Designing a minibinder against a bacterial nuclease

A phenylalanine projects from a helix of our target, a nuclease from Alphaproteobacteria, offering a flat, oily ring for a partner to cover. Nearby lie loops rich in charged and polar residues. Our binder is a small helical protein of 63 residues.

The target sequence: MISVWRLFRASRFPLGALLLAGMATSARADPCEGRLPSQPGQQISGTVRYVGDGDSLCVGTSNDPATWIEVRLADFDAPELNAANGRFSKSLLQQVASGQTVACEARRGRSGRVIVFDRVIAVCRVGGRSIGDLLRARHAPEGGN

The starting binder: SQQEMYEEMFEQYKEYLRKNGMAEEIAKMSEEELRAAFREFYEKYAPEDEENVEEHARRKREW

The predicted pose of the binder on its target:
Amino acid sequence: MISVWRLFRASRFPLGALLLAGMATSARADPCEGRLPSQPGQQISGTVRYVGDGDSLCVGTSNDPATWIEVRLADFDAPELNAANGRFSKSLLQQVASGQTVACEARRGRSGRVIVFDRVIAVCRVGGRSIGDLLRARHAPEGGN
Amino acid sequence: SQQEMYEEMFEQYKEYLRKNGMAEEIAKMSEEELRAAFREFYEKYAPEDEENVEEHARRKREW
């Protein structure tokens, strides 16, 4: 009786698939799932690792995307991605913030909550100037909603 | 389409430059030069994501 192992491994052995799926799944998991601060005034520091749209980004200190914290800017309201200016606005946030070292401070949003849709509402600063102010200085489109 | 979006972004890129004090400079540039500058901007800063834009926008609007 040679190799029940080879027969199951070759055809449908779940053990091998589980090992491969586990490793691959962790590499392909949703980015920006880091633990969110829940109190106004809490600090988040790192580099801008990802830009989601014209007013949301992810901040992290490691190369593991799952640990990055998703931030919605407290002080800038960009057009939605499906609006005419939405993709261009995303590109402008990319230009001013991507790869930059930032210090963010959690704030309450318009809803009164610090966390909305798995994002922390925050003011983020590059070199002491808020990203919202950097965008306004460049005349970035603002959402009118 | 992707081509329509690219062209819309090109028009927005030109308007962005005008608003930022470059109106006289870009008026002297050929269409080819402007498109080359925009291509460089697009390659550096345009979104690479192919996720559902409408779903993403709905999720991100509340704050």
């Amino acid at each position: 009786m040679i190799s029940v192992w080879r027969l199951f491994r070759a055809s449908r052995f779940p053990l091998g698939a589980l090992l491969l799926a586990g490793m691959a799944t962790s590499a392909r998991a949703d980015p920006c799932e880091g633990r969110l601060p829940s109190q106004p005034g809490q600090q988040i520091s790192g580099t801008v690792r990802y830009v989601g749209d014209g007013d949301s980004l992810c901040v992290g200190t490691s190369n593991d995307p799952a640990t990055w914290i998703e931030v919605r800017l407290a002080d800038f309201d960009a057009p939605e991605l499906n609006a005419a200016n939405g993709r261009f606005s995303k590109s402008l946030l990319q230009q001013v913030a991507s790869g930059q070292t930032v210090a963010c401070e959690a704030r309450r949003g318009r809803s009164g909550r610090v966390i909305v849709f798995d994002r922390v509402i925050a003011v983020c600063r590059v070199g002491g100037r808020s990203i919202g102010d950097l965008l306004r200085a460049r005349h970035a489109p603002e959402g009118g909603n | 389409s992707q081509q329509e979006m690219y062209e819309e972004m090109f028009e927005q890129y030109k308007e962005y430059l005008r608003k930022n004090g470059m109106a006289e400079e870009i008026a002297k540039m050929s269409e080819e030069e402007l498109r080359a500058a925009f291509r460089e901007f697009y390659e550096k800063y345009a979104p690479e994501d192919e996720e559902n834009v409408e779903e993403h926008a709905r999720r991100k609007r509340e704050w």

All structures and outcomes here come from model predictions, and none from experiment. Each trial makes one or more swaps in the template, the best design so far, and is compared with it. At the outset, the binder's first and third helices surround that ring, the target's Phe88, while its fourth helix and tail lie along the target's loops.

Trial 1 changes glutamine 12 to tryptophan, tyrosine 45 to asparagine and lysine 60 to glutamine. The combination is predicted to destabilize the complex severely. In the template, Gln12 hydrogen-bonds to the backbone of the target's Ala84, Tyr45 rests on the target's Ser91, Gln94 and Gln95, and Lys60 only grazes the surface. The variant has no reliable placement. Crowding at position 12 or the lost ring at 45 could be responsible.

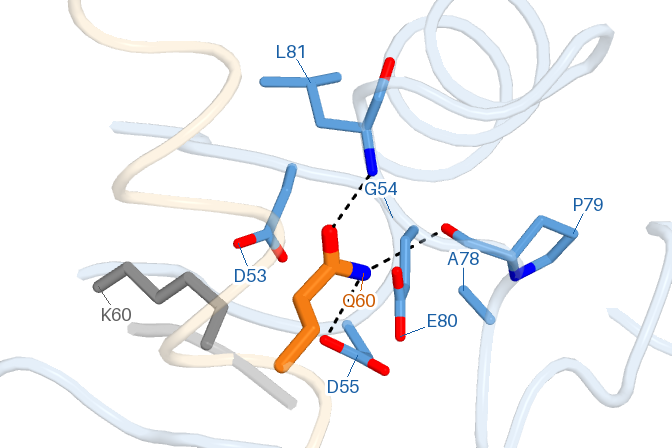
Lysine 60 to glutamine, with the old side chain gray, the new one orange, and target residues including Asp53, Asp55 and Glu80 blue. Here and below, any dashes link polar atoms that lie close in one sampled model; the text goes by what most predictions agree on, which may be fewer bonds.

Trial 2 changes lysine 19 to leucine, leucine 34 to isoleucine and phenylalanine 41 to tryptophan. The modelled interface improves, and this becomes the template. Binder position 41 still covers the target's Phe88 and Ser91, trading contact with Leu92 for a hydrogen bond to Gln95, which the binder's Tyr16 gives up. Tryptophan has a ring NH to donate, whereas phenylalanine has none. The binder's Leu19 stays against the target's His139 and adds a backbone hydrogen bond, while position 34 remains off the interface. The credit cannot be divided among the swaps.

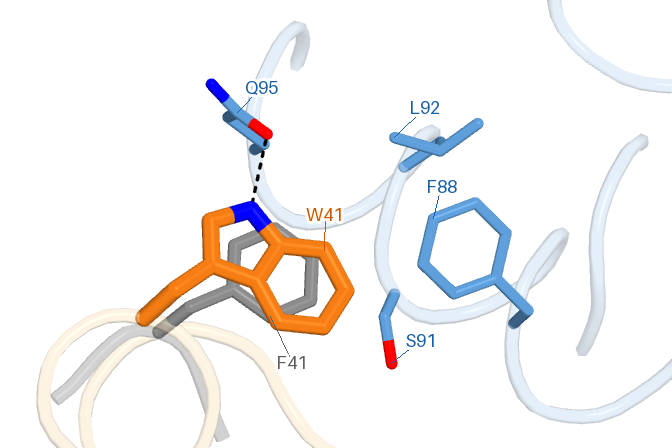
Phenylalanine 41 to tryptophan, beside the target's Phe88, Ser91, Leu92 and Gln95.

Trial 3 changes glutamine 12 to histidine, glutamate 51 to aspartate and alanine 57 to serine, giving a poorer predicted binder. His12 lies against the target's Ala84, Asn85 and Phe88 but lacks glutamine's hydrogen bond. The binder's Ser57 gains one to the backbone of the target's Asn82, and Asp51 makes no lasting contact. The loss at position 12 may outweigh the gain.

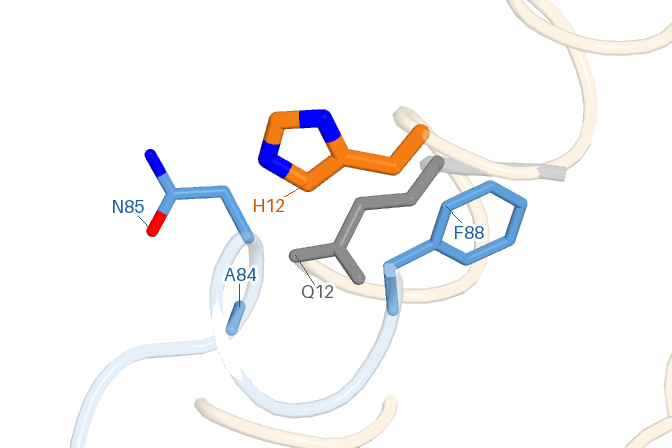
Glutamine 12 to histidine, beside the target's Ala84, Asn85 and Phe88.

Trial 4 changes glutamine 2 to glutamate, which is predicted to be neutral. Neither side chain holds on to the target, so the added charge presumably matters little. The template stays.

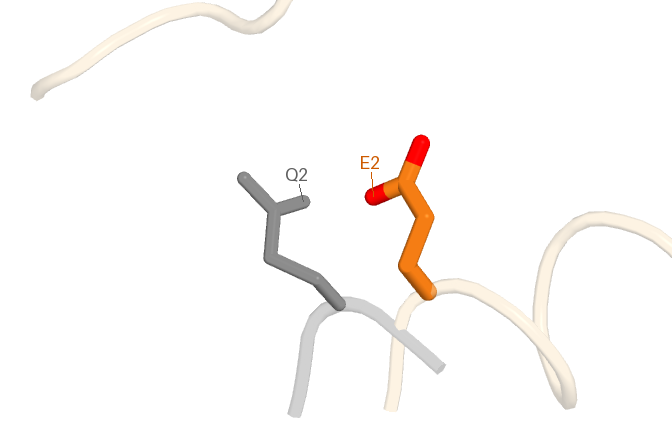
Glutamine 2 to glutamate, with no target residue near enough to draw.

Trial 5 changes tyrosine 16 to valine, asparagine 20 to alanine and lysine 60 to arginine. The modelled interface deteriorates. Tyr16 spans the target's Phe88, Leu92 and Arg138, whereas the short valine reaches only Phe88. Alanine cannot keep the binder's Asn20 hydrogen bond to the backbone of the target's Arg138. The new Arg60 forms a salt bridge with the target's Glu70 but also approaches its positive Arg119, and apparently fails to offset those losses.

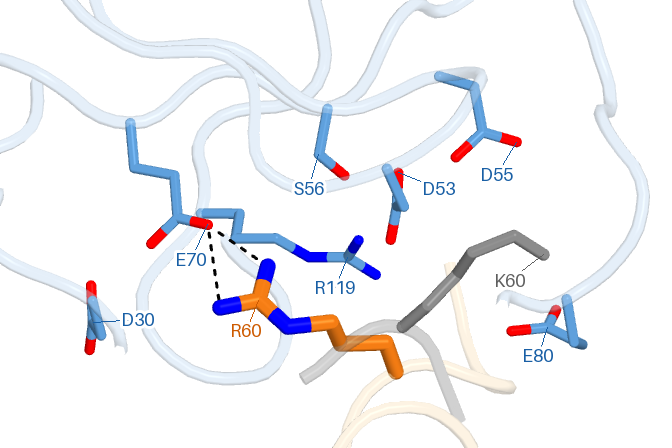
Lysine 60 to arginine, with the target's Asp53, Glu70 and Arg119 among the neighbors.

Trial 6 changes tyrosine 13 to tryptophan and valine 53 to lysine, and the result is a far poorer predicted binder. The template's Tyr13 just brushes the target's Phe88, and its Val53 nestles against the target's Leu81 and Asn82. The variant cannot be positioned with confidence. A long, charged lysine may suit that partly oily spot badly, though the larger ring could also interfere.

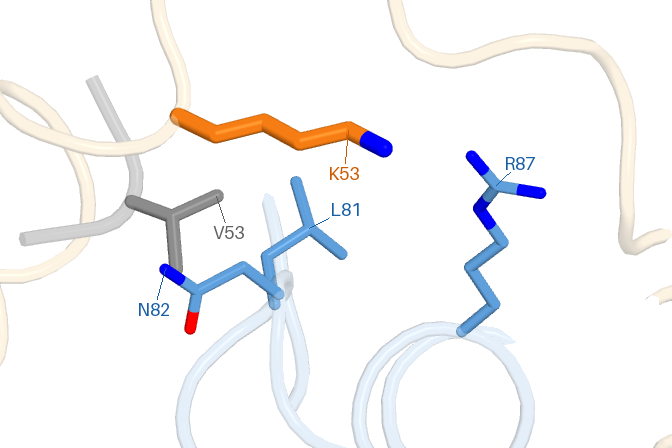
Valine 53 to lysine, near the target's Leu81, Asn82 and Arg87.

Trial 7 changes glutamine 12 to glutamate, glutamate 54 to aspartate and glutamate 62 to lysine. Together they are predicted to be highly deleterious. No dependable pose emerges, but the template suggests reasons. Glutamate cannot donate Gln12's hydrogen bond to the target's backbone, and aspartate shortens a side chain that bonds to the target's Asn82. The binder's Glu62 pairs with the target's Arg113, so lysine could turn attraction into repulsion.

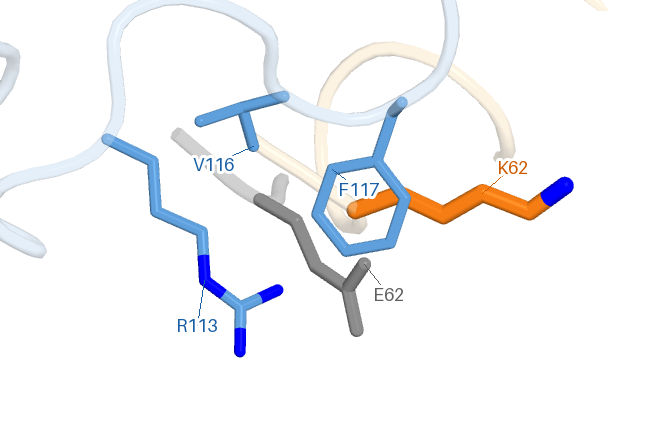
Glutamate 62 to lysine, near the target's Arg113, Val116 and Phe117.

Trial 8 changes tyrosine 45 to phenylalanine, lysine 60 to methionine and arginine 61 to glutamine, a set predicted to be harmful. Phe45 keeps tyrosine's packing on the target's Ser91 and Gln95, and Met60 leans on the target's Arg119. The binder's Gln61 still touches the target's Glu80, but the salt bridge is gone. Removing positive charge beside this acidic loop is a plausible cause.

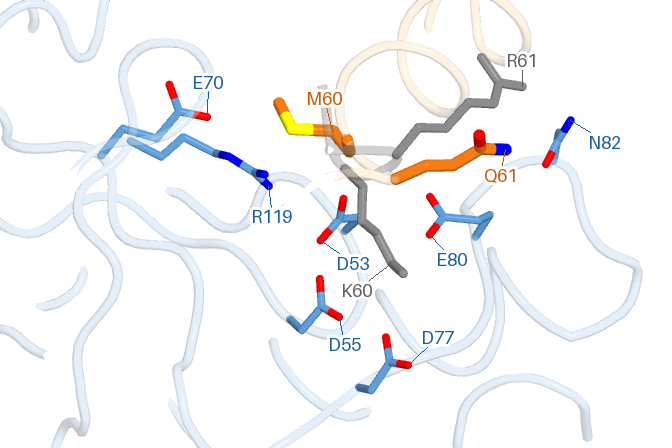
Lysine 60 to methionine and arginine 61 to glutamine, near the target's Asp55, Glu80 and Arg119.

Trial 9 changes glutamine 12 to leucine and glutamate 50 to phenylalanine. The modelled interface deteriorates sharply. Leucine cannot make Gln12's hydrogen bond to the target's Ala84, and phenylalanine removes the charge that pairs the binder's Glu50 with the target's Lys90. With no trustworthy pose to inspect, this trial cannot tell us which matters more.

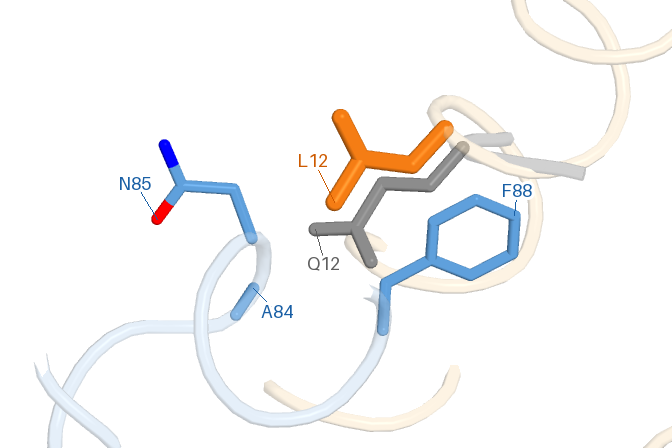
Glutamine 12 to leucine, beside the target's Ala84, Asn85 and Phe88.

Trial 10 changes histidine 56 to valine and tryptophan 63 to aspartate, and is predicted to destabilize the complex. In the template, His56 sits on the target's Gly52 and Leu81, while Trp63 spreads across the target's Arg72, Ala74, Asp77 and Arg110. Neither smaller replacement keeps a steady contact, and the binder adopts a different pose. These rings probably help anchor its far end.

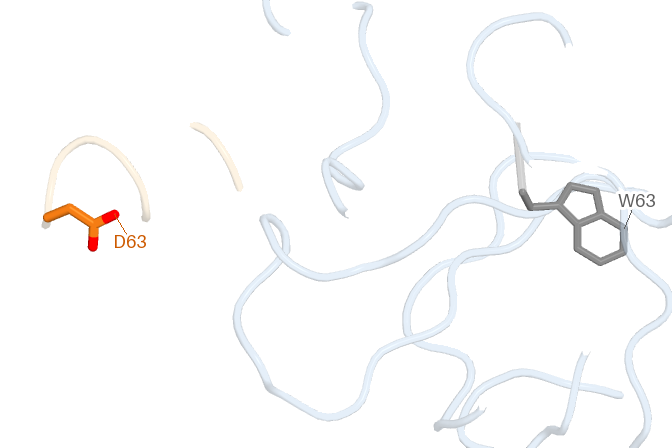
Tryptophan 63 to aspartate, with the old binder laid onto the new pose and no target residue close enough to draw.

Trial 11 changes tyrosine 13 to phenylalanine, glutamate 48 to alanine and aspartate 49 to leucine. They are predicted to be very harmful. The variant finds no convincing placement, although the template's Tyr13 only skims the target's Phe88 and neither acid has a steady target partner. The contacts do not explain this result.

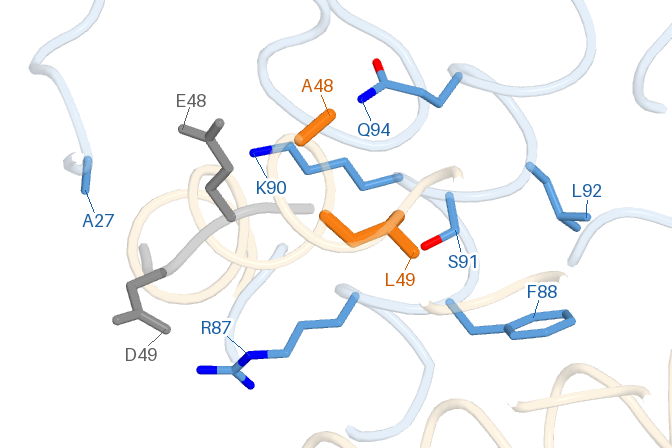
Aspartate 49 to leucine and glutamate 48 to alanine, laid onto the earlier pose near the target's Arg87, Lys90 and Ser91.

Trial 12 changes glutamate 48 to arginine and arginine 59 to lysine. The pair is predicted to be harmless but no help, so the template stands. Binder position 48 remains free of the target. Lys59 preserves the salt bridge to the target's Glu70 and adds one to its Asp30, suggesting that either positive side chain can serve.

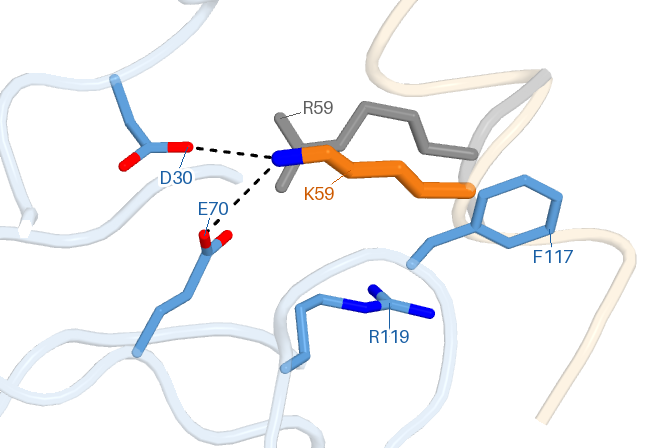
Arginine 59 to lysine, among the target's Asp30, Glu70, Phe117 and Arg119.

Trial 13 changes glutamate 48 to leucine, which is predicted to be deleterious. The leucine touches the target's Arg87, where glutamate had no lasting partner, so lost contact is no explanation. Perhaps this binder loop prefers a polar residue, which would fit the tolerated arginine.

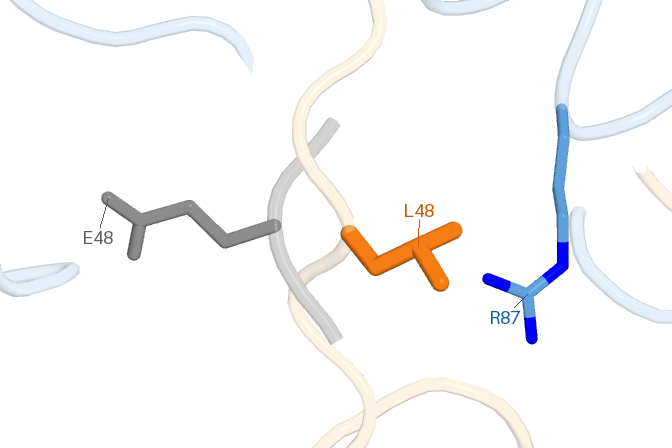
Glutamate 48 to leucine near the target's Arg87, with the old binder laid onto the new pose.

Trial 14 changes glutamine 12 to lysine and yields a poorer predicted binder. Lys12 still lies on the target's Asn85 and Phe88, and hydrogen-bonds to Asn85 instead of the Ala84 backbone. A charge may be unwelcome so close to the target's ring.

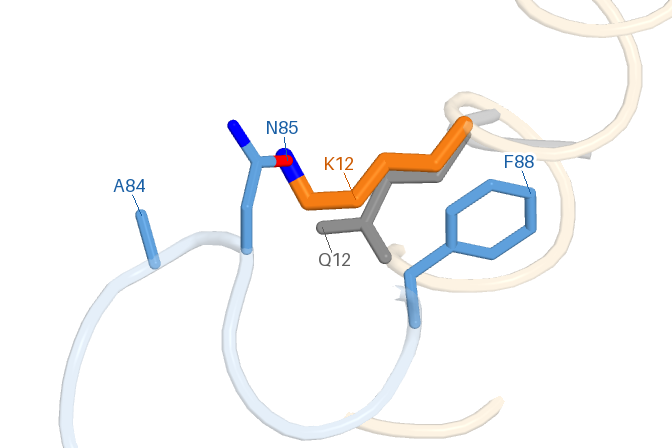
Glutamine 12 to lysine near the target's Ala84, Asn85 and Phe88, with the old binder laid onto the new pose.

Trial 15 changes glutamine 2 to glutamate and alanine 57 to aspartate. These swaps are predicted to stabilize the complex, and both enter the template. Glu2 stays clear of the target and was neutral alone, which points to Asp57. Where alanine merely touches the target's Asn82, aspartate accepts hydrogen bonds from the backbone of Leu81 and Asn82. That seems to outweigh the like charge of the target's nearby Glu80. Elsewhere, the binder's Gln12 loses its hydrogen bond to the target's Ala84.

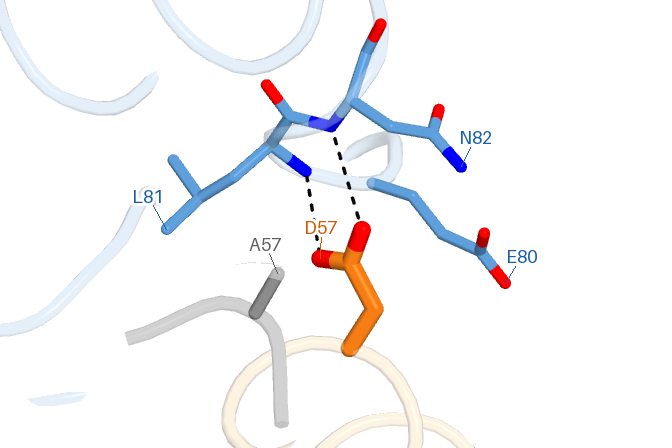
Alanine 57 to aspartate, beside the target's Glu80, Leu81 and Asn82.

Trial 16 changes tryptophan 41 to threonine, making a much poorer predicted binder. The variant has no credible pose. Threonine is probably too small to cover the target's Phe88 and Ser91 or reach its Gln95, and may also leave a hollow between the binder's helices.

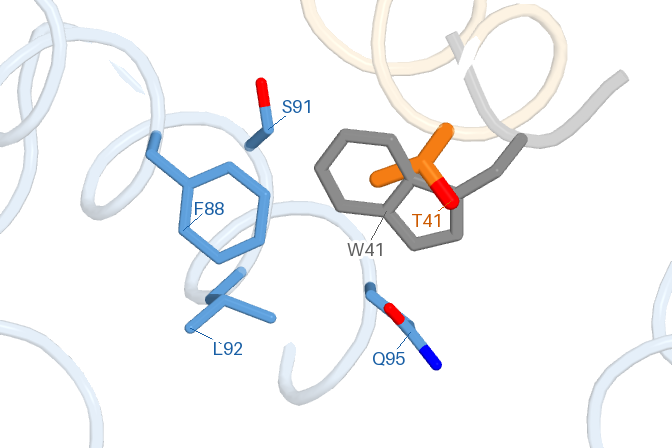
Tryptophan 41 to threonine, laid onto the earlier pose beside the target's Phe88, Ser91 and Gln95.

Trial 17 changes glutamine 12 to leucine, which is predicted to be beneficial and is kept. Leu12 retains the packing on the target's Asn85 and Phe88 and extends it to Ala84. Glutamine has no hydrogen bond left to lose in this template, so a compact, oily side chain plausibly fits better. The same swap was part of trial 9, where the accompanying Phe50 or the earlier template may account for the different outcome.

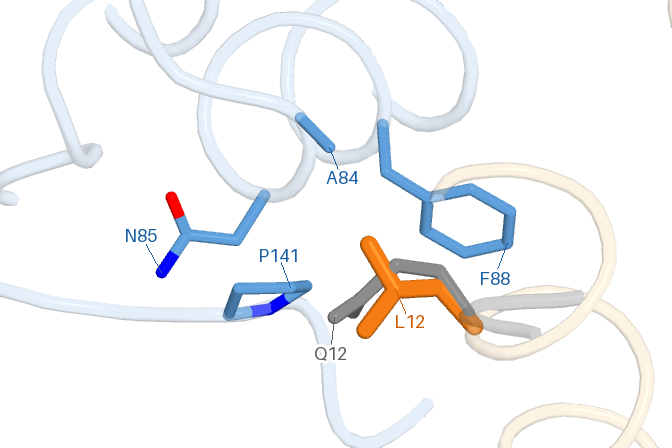
Glutamine 12 to leucine, near the target's Ala84, Asn85, Phe88 and Pro141.

This design is the overall best. It carries Glu2, Leu12, Leu19, Ile34, Trp41 and Asp57, has a confidently modelled interface, and is a far better predicted binder than the start.

Its sequence: SEQEMYEEMFELYKEYLRLNGMAEEIAKMSEEEIRAAFREWYEKYAPEDEENVEEHDRRKREW

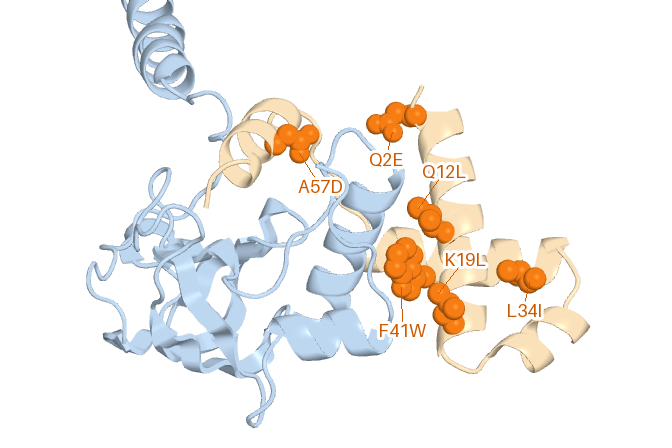
The whole final complex, with the target pale blue, the binder pale orange and the side chains that differ from the start as orange spheres.

What does this target want? The predictions favor surrounding its Phe88 with oily and aromatic binder side chains: Met9, Leu12, Tyr13, Tyr16 and especially a large ring at 41, where tryptophan also bonds to the target's Gln95. At the edges of this patch, they favor keeping the binder's Asn20 against the target's Arg138 backbone and a ring at binder position 45 over the target's Ser91.

Along the loops, the predictions favor a binder with aspartate at 57 to meet the target's backbone, positive residues at 59 to 61 facing acids such as the target's Glu70 and Glu80, and negative ones at 50 and 62. They also favor retaining its Val53, His56 and Trp63 for packing, though much of this evidence comes from grouped swaps. The binder changes they disfavor include shrinking the aromatic anchors, placing a charge at 12 and putting leucine at 48.